# Reading a minibinder interface on a Salmonella BRCT domain

The target is a BRCT domain-containing protein from Salmonella enterica, possibly one domain of it: MDNIDEAIGIIQRLTDEGRLTIATYEVPTAPTGSKFQGKGVLFTGIRDAQLETQIIAEGGEIKSGISSAVHILVCKDVNTSSGKAKKAREMGIEIIDVLELRRRLL

The starting design is a 76-residue, three-helix minibinder: SKAAKVYRRLMGLLTLVLDHYESASKEEREDILNELIEFEEDVSDHLEDVISPEKFERLEKELDRLIRSVDIDVQQ

Folding the sequences together gives this model.
């Protein structure tokens, strides 16, 4: 089966209907800082909802895919060969690891 | 093909989550999270060029939502 709509449908059942007891993170009503003002941030190979919340609090925006709206790609390893990292290098998007991300949020 | 293999594995993983996540232990949920994160890279690496850009973008968005939701859940 190569019907992508089927895969999307399963994901939507998982996320939208309370089929999972899934909490959402608290979204700040307004940024409390500016360390990521105007920056689109994308994660690959790692996720951290608490770091995403901190980025939003600092004026940033979390993206779901590589595009011209992404300014920073956060990787597990800056030398990764993932497709998103290859695209980021081609587009001139800055690549950092989680340690550097944490440093910038301090 | 490699893309077909990745798609079949994606469907298998999503079906496993649908059927078993709510009864899974915290450790099992953490394992599922790690598989989802790793598999998102495989989707990006192998499916983008074989499906329409619109459907790929939509799949990426939905998978991102799922992974974020599971990540928040296992941190509780």
């Amino acid at each position: 089966m190569d019907n992508i709509d089927e895969a999307i449908g399963i994901i939507q059942r998982l996320t939208d209907e309370g089929r999972l007891t899934i909490a959402t993170y608290e979204v700040p009503t307004a940024p409390t800082g500016s360390k990521f003002q105007g920056k689109g941030v994308l994660f690959t190979g790692i996720r951290d909802a608490q770091l995403e919340t901190q980025i939003i609090a600092e004026g940033g925006e979390i993206k779901s895919g590589i595009s011209s709206a992404v300014h920073i790609l956060v990787c597990k390893d800056v030398n990764t060969s993932s497709g998103k990292a290859k695209k980021a290098r081609e587009m001139g998007i800055e690549i950092i690891d989680v340690l550097e991300l944490r440093r910038r949020l301090l | 093909s490699k893309a077909a293999k990745v798609y079949r594995r994606l469907m298998g993983l999503l079906t496993l989550v649908l059927d078993h996540y709510e009864s899974a232990s915290k450790e099992e949920r953490e394992d599922i999270l790690n598989e989802l994160i790793e598999f998102e890279e495989d989707v990006s690496d192998h499916l983008e060029d074989v499906i329409s850009p619109e459907k790929f973008e939509r799949l990426e968005k939905e998978l991102d939502r799922l992974i974020r939701s599971v990540d928040i859940d296992v941190q509780q």

Binder helices 1 and 3 cover a greasy stripe formed by the target's I4, A7, I8, I10, I11 and L14. Helix 2 meets the target's T44–R47 stretch, K84 and K87, while the end of helix 3 reaches target Y25 and A49. All structures and binding changes here are computed, and none has been checked by measurement.

The starting design is the first running best. Residues belong to the binder unless marked as the target's.

## Y7F/S44E/D64S

Y7F/S44E/D64S is predicted to weaken binding greatly. Without its hydroxyl, F7 loses the hydrogen bond to the backbone of target N3, though it gains packing on target A7. S64 replaces a salt bridge to target R47 with a hydrogen bond, and E44 still rests on target K84. R68 also leaves target Y25, so the cost could be spread widely.

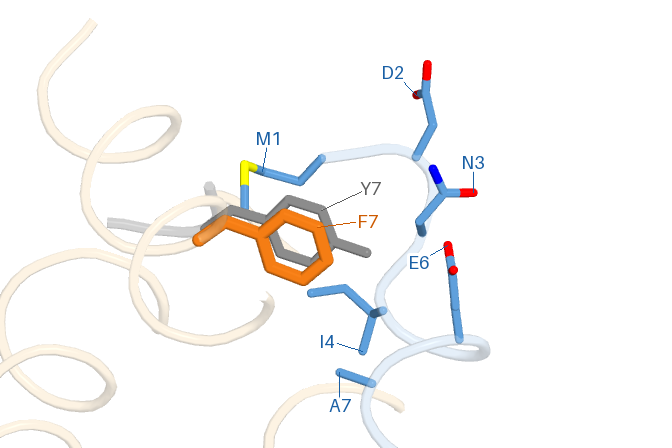
Y7F beside target N3, I4 and A7, with the old side chain gray, the new one orange and target residues blue. Here and below, any dashes link polar atoms that lie close in one sampled model; the description keeps to bonds found in a majority of the models.

## V17P/E40D/D71E

With V17P/E40D/D71E, computed binding goes down sharply. P17 loses contact with target L14, and proline, lacking a backbone NH, probably disturbs helix 1. D40 keeps the salt bridge to target K84. The longer E71 adds a backbone hydrogen bond to target D48 but brings its charge near target E52.

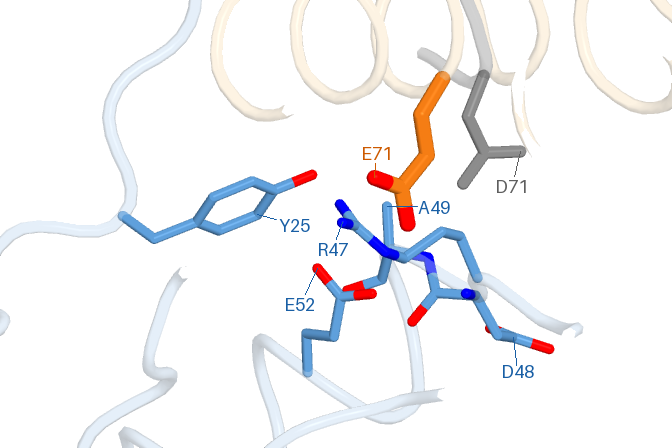
D71E with target R47, D48, A49 and E52.

## V17T/R68F/I72A

V17T/R68F/I72A leaves predicted binding about the same. T17 still touches target L14. F68 exchanges arginine's polar bonds for packing on target Y25, V27, A49 and E52, while the small A72 gives up target A23 and A49. Gains and losses may cancel, and the starting design stays.

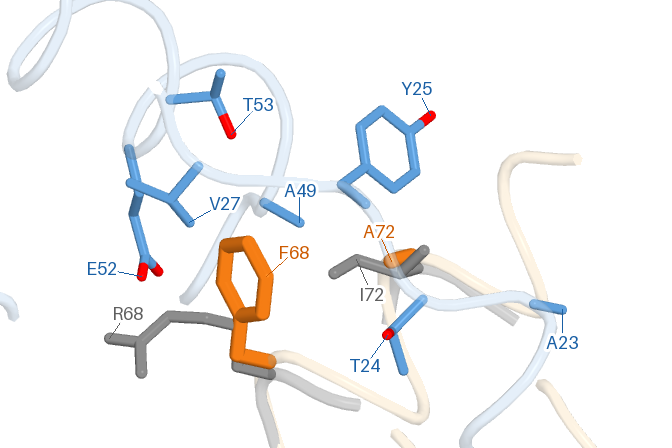
R68F/I72A with target T24, Y25, V27, A49 and E52.

## Y7F/E60A/E62A

Computed binding falls steeply with Y7F/E60A/E62A. F7 again loses the hydrogen bond to target N3. A60 cannot bridge to target K84, although E41 takes up that lysine, and A62 keeps target I11 but falls short of target Q12. These losses cannot be weighed separately.

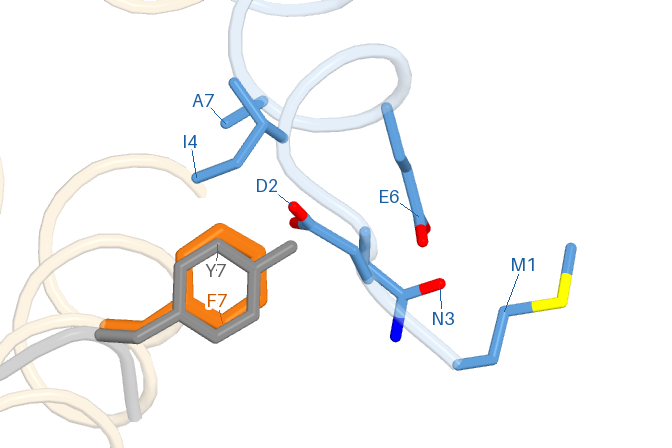
Y7F near target M1, N3, I4 and A7.

## L18E/E22A/E60K

L18E/E22A/E60K is predicted to weaken binding substantially. E18 keeps leucine's packing on target I10 and L14 and adds a salt bridge to target R13. Position 22 hardly reaches the target either way. K60 turns an attraction to target K84 into a meeting of positive charges, a plausible source of the loss.

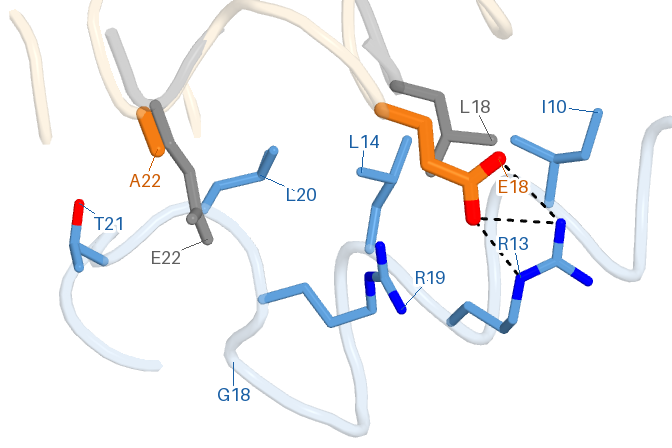
L18E/E22A with target I10, R13, L14 and R19.

## M11Q/I37M/E40I

For M11Q/I37M/E40I, computed binding drops heavily, and no reliable pose emerges. Only the old contacts can guide us: M11 lay on target E6, A7 and I10, I37 covered target G45–R47, and E40 paired with target K84. Altering both helices' footholds together may be too disruptive.

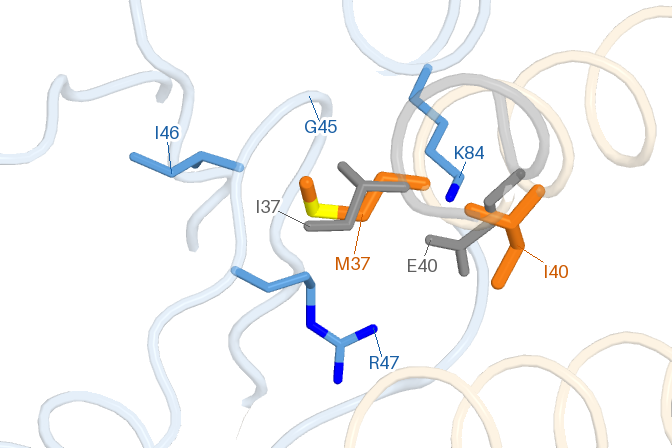
I37M/E40I with target G45, I46, R47 and K84.

## M11Y/I37N/S69Y

M11Y/I37N/S69Y brings a large fall in predicted binding. Y11 hydrogen-bonds to target E6 but leaves target A7, and polar N37 loses target R47. Y69 adds packing on target T15 and L20, while E40 takes over E41's hydrogen bonds. The new contacts apparently cannot offset poorer packing at 11 and 37.

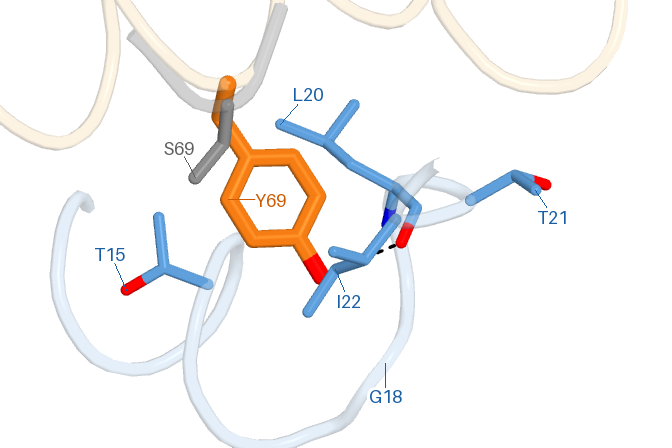
S69Y with target T15, L20 and I22.

## S44A/R68F/I72A

S44A/R68F/I72A is predicted to weaken binding. A44 only grazes target K84, which also loses E40 and E60 while gaining E41. F68 now packs on just target V27 and A49, and A72 on target Y25. Since R68F/I72A was neutral alongside V17T, the comparison suggests that serine is useful at 44, though position 17 differs too.

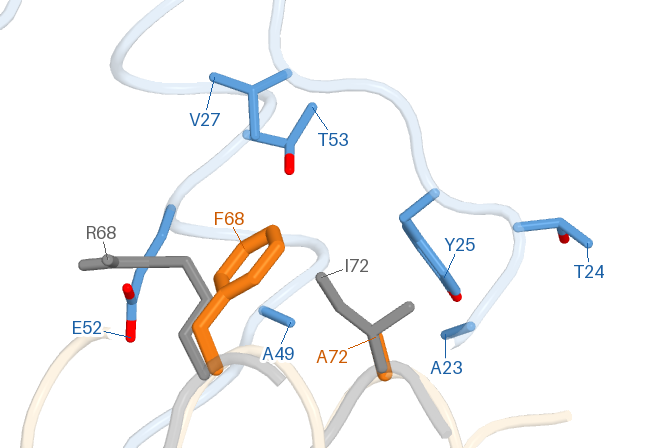
R68F/I72A beside target Y25, V27, A49 and E52.

## L18Q/E41H/E62R

Computed binding is essentially unchanged by L18Q/E41H/E62R. Q18 loosens the packing on target I10, R13 and L14. H41 preserves the hydrogen bond to target T44 and adds one to target T80, while R62 keeps its packing and pairs with target D16. These gains may balance the looser fit, and the running best stays.

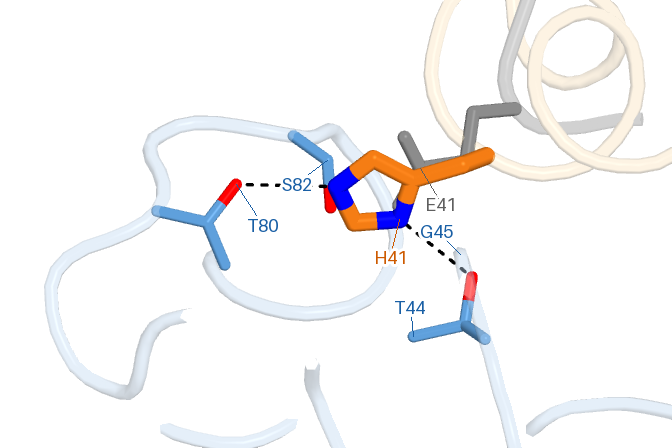
E41H with target T44, G45, T80 and S82.

## L18M/E41R/L66E

L18M/E41R/L66E sends computed binding far down, with no trustworthy pose. L66 sat on target I11, L14 and T15, where a carboxylate would probably be costly to bury. R41 would bring positive charge toward target K84. Both explanations are inferences, and the effect of M18 is unknown.

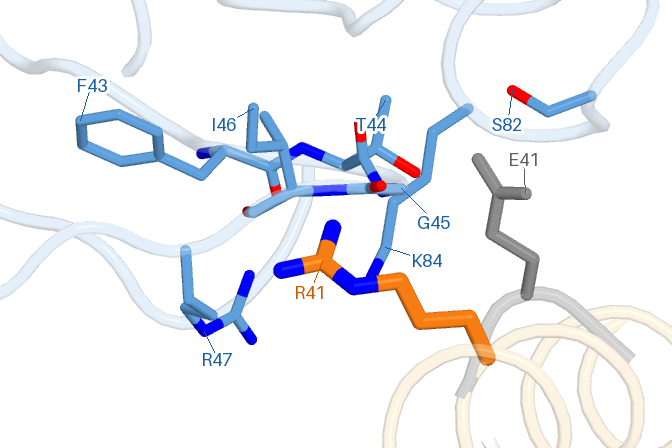
E41R laid onto the earlier design's pose, with target T44, G45 and K84.

## E60D/I67M/S69T

Although chemically mild, E60D/I67M/S69T is predicted to weaken binding greatly. D60 retains the bridge to target K84, M67 still packs on target R47, and T69 reaches target L20. Elsewhere, E41 loses its hydrogen bond to target T44 and R68 leaves target Y25. The mutated residues' own contacts do not explain the drop.

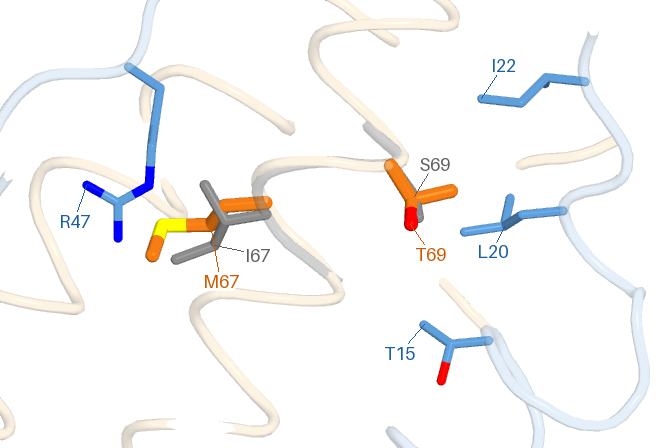
S69T/I67M with target T15, L20, I22 and R47.

## Y21L/L59S/S69E/V70W

Under Y21L/L59S/S69E/V70W, computed binding goes down a long way and the pose becomes uncertain. Y21 had touched target L20, and L59 had covered target I4 and I8, which small, polar serine is unlikely to do. Positions 69 and 70 had little target contact, so added charge and bulk there are hard to judge.

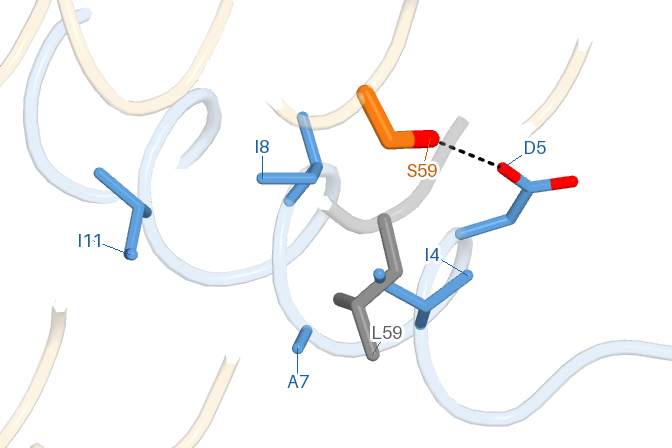
L59S with target I4, A7, I8 and I11.

## Y7F/V50A/D64S/R68F

Y7F/V50A/D64S/R68F is predicted to strengthen binding and becomes the running best. F7 gives up its hydrogen bond but adds target A7 to its packing, and A50 just brushes target M1. S64 trades the salt bridge with target R47 for hydrogen bonds from both side chain and backbone. F68 spreads over target Y25, V27, A49 and E52, this time with I72 intact.

Y7F/D64S fared badly alongside S44E, so the value of these mutations seems to depend on their company. All four are carried forward.

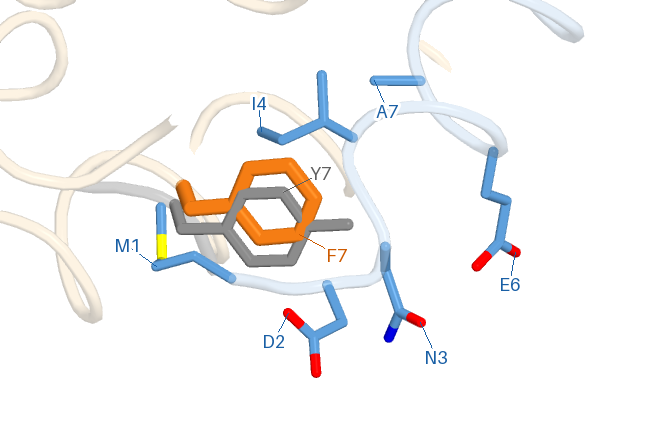
Y7F against target M1, N3, I4 and A7.

## L18E/E60A/S69L

Computed binding goes up with L18E/E60A/S69L, making this the new running best. Glutamate suits the border of a greasy patch: the methylenes of E18 pack on target I10 and L14 while its carboxylate pairs with target R13 and R19. E60 had already lost its bridge to target K84, so A60 probably sacrifices little as it settles against target S64. L69 packs on target T15, where serine had touched target I22. L18E and E60A each appeared in a design with much weaker predicted binding, so credit belongs to the combination.

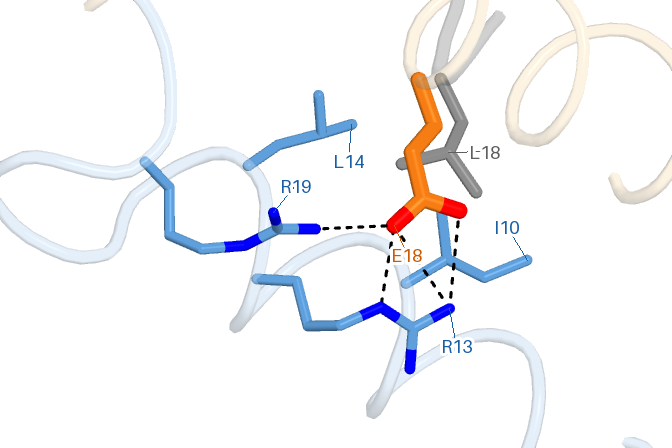
L18E with target I10, R13, L14 and R19.

## F7Y/E41L/A60N/L66H

F7Y/E41L/A60N/L66H is predicted to weaken binding markedly. Y7 regains the hydrogen bond to target N3 but loses target A7. L41 still packs, yet cannot hydrogen-bond to target T44 and G45 or pair with target K84. N60 loosens against target S64, and H66 hydrogen-bonds to target T15 but puts a polar ring against target I11 and L14. The chemistry at 41 and 66 seems mismatched in opposite directions.

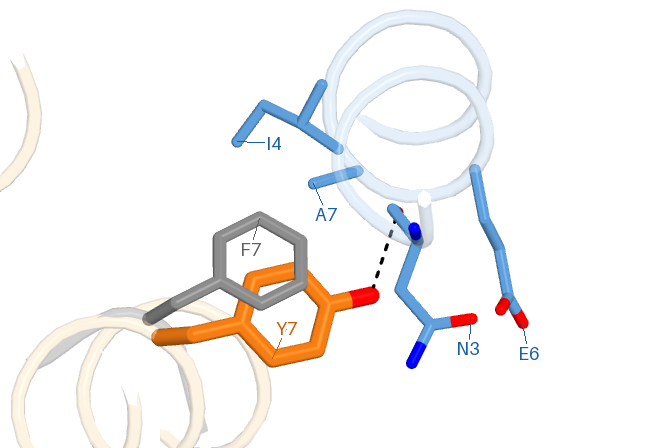
F7Y with target N3, I4 and A7.

## F7Q/V17I/E22W/S64V

With F7Q/V17I/E22W/S64V, computed binding goes down. Q7 keeps only target I4 of the ring's contacts, and V64 packs on target R47 without hydrogen-bonding to it. I17 holds target L14, while W22 reaches target R19 and L20, but E18 loses its bridge to target R19. The extra packing apparently does not repay these losses.

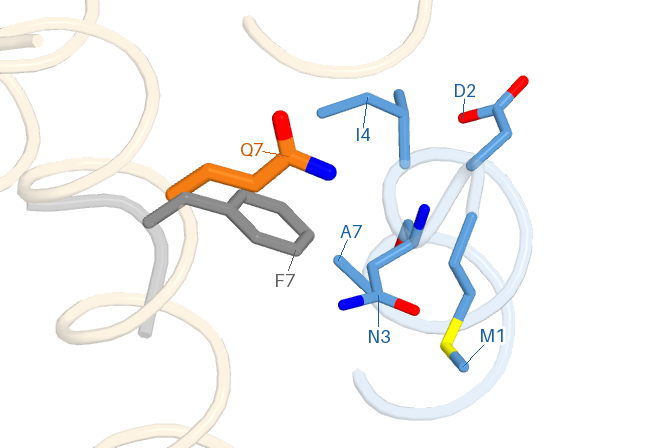
F7Q with target N3, I4 and A7.

## The resulting complex

The best design overall carries Y7F/L18E/V50A/E60A/D64S/R68F/S69L: SKAAKVFRRLMGLLTLVEDHYESASKEEREDILNELIEFEEDVSDHLEDAISPEKFERLAKELSRLIFLVDIDVQQ

Its predicted binding is far stronger than the starting design's, and its modelled interface is confident.

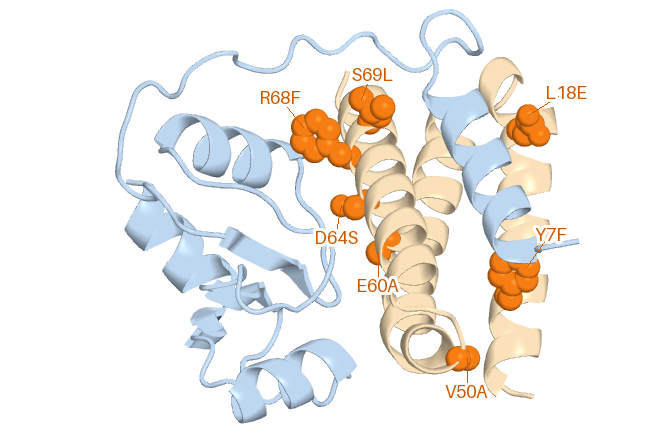
The final complex, with the target pale blue, the binder pale orange and side chains that differ from the start as orange spheres.

## What this target wants

The predictions favor nonpolar side chains over the target's I4–L14 stripe, supplied by F7, M11, L14, V17, L59 and L66, with E18 at the edge meeting target R13 and R19. On helix 2, they favor I37 against target I46 and R47, a hydrogen-bonding residue at 41 for target T44, serine at 44, and acids facing the target's basic residues. Along helix 3, they favor small A60, S64 bonded to target R47, L69 on target T15, and F68 with I72 over target Y25 and A49.

They disfavor proline within helix 1, polar replacements at 11, 37, 59 and 66, and positive charge near target K84. Every mutation was tested alongside others, so these preferences are inferences best applied in combination.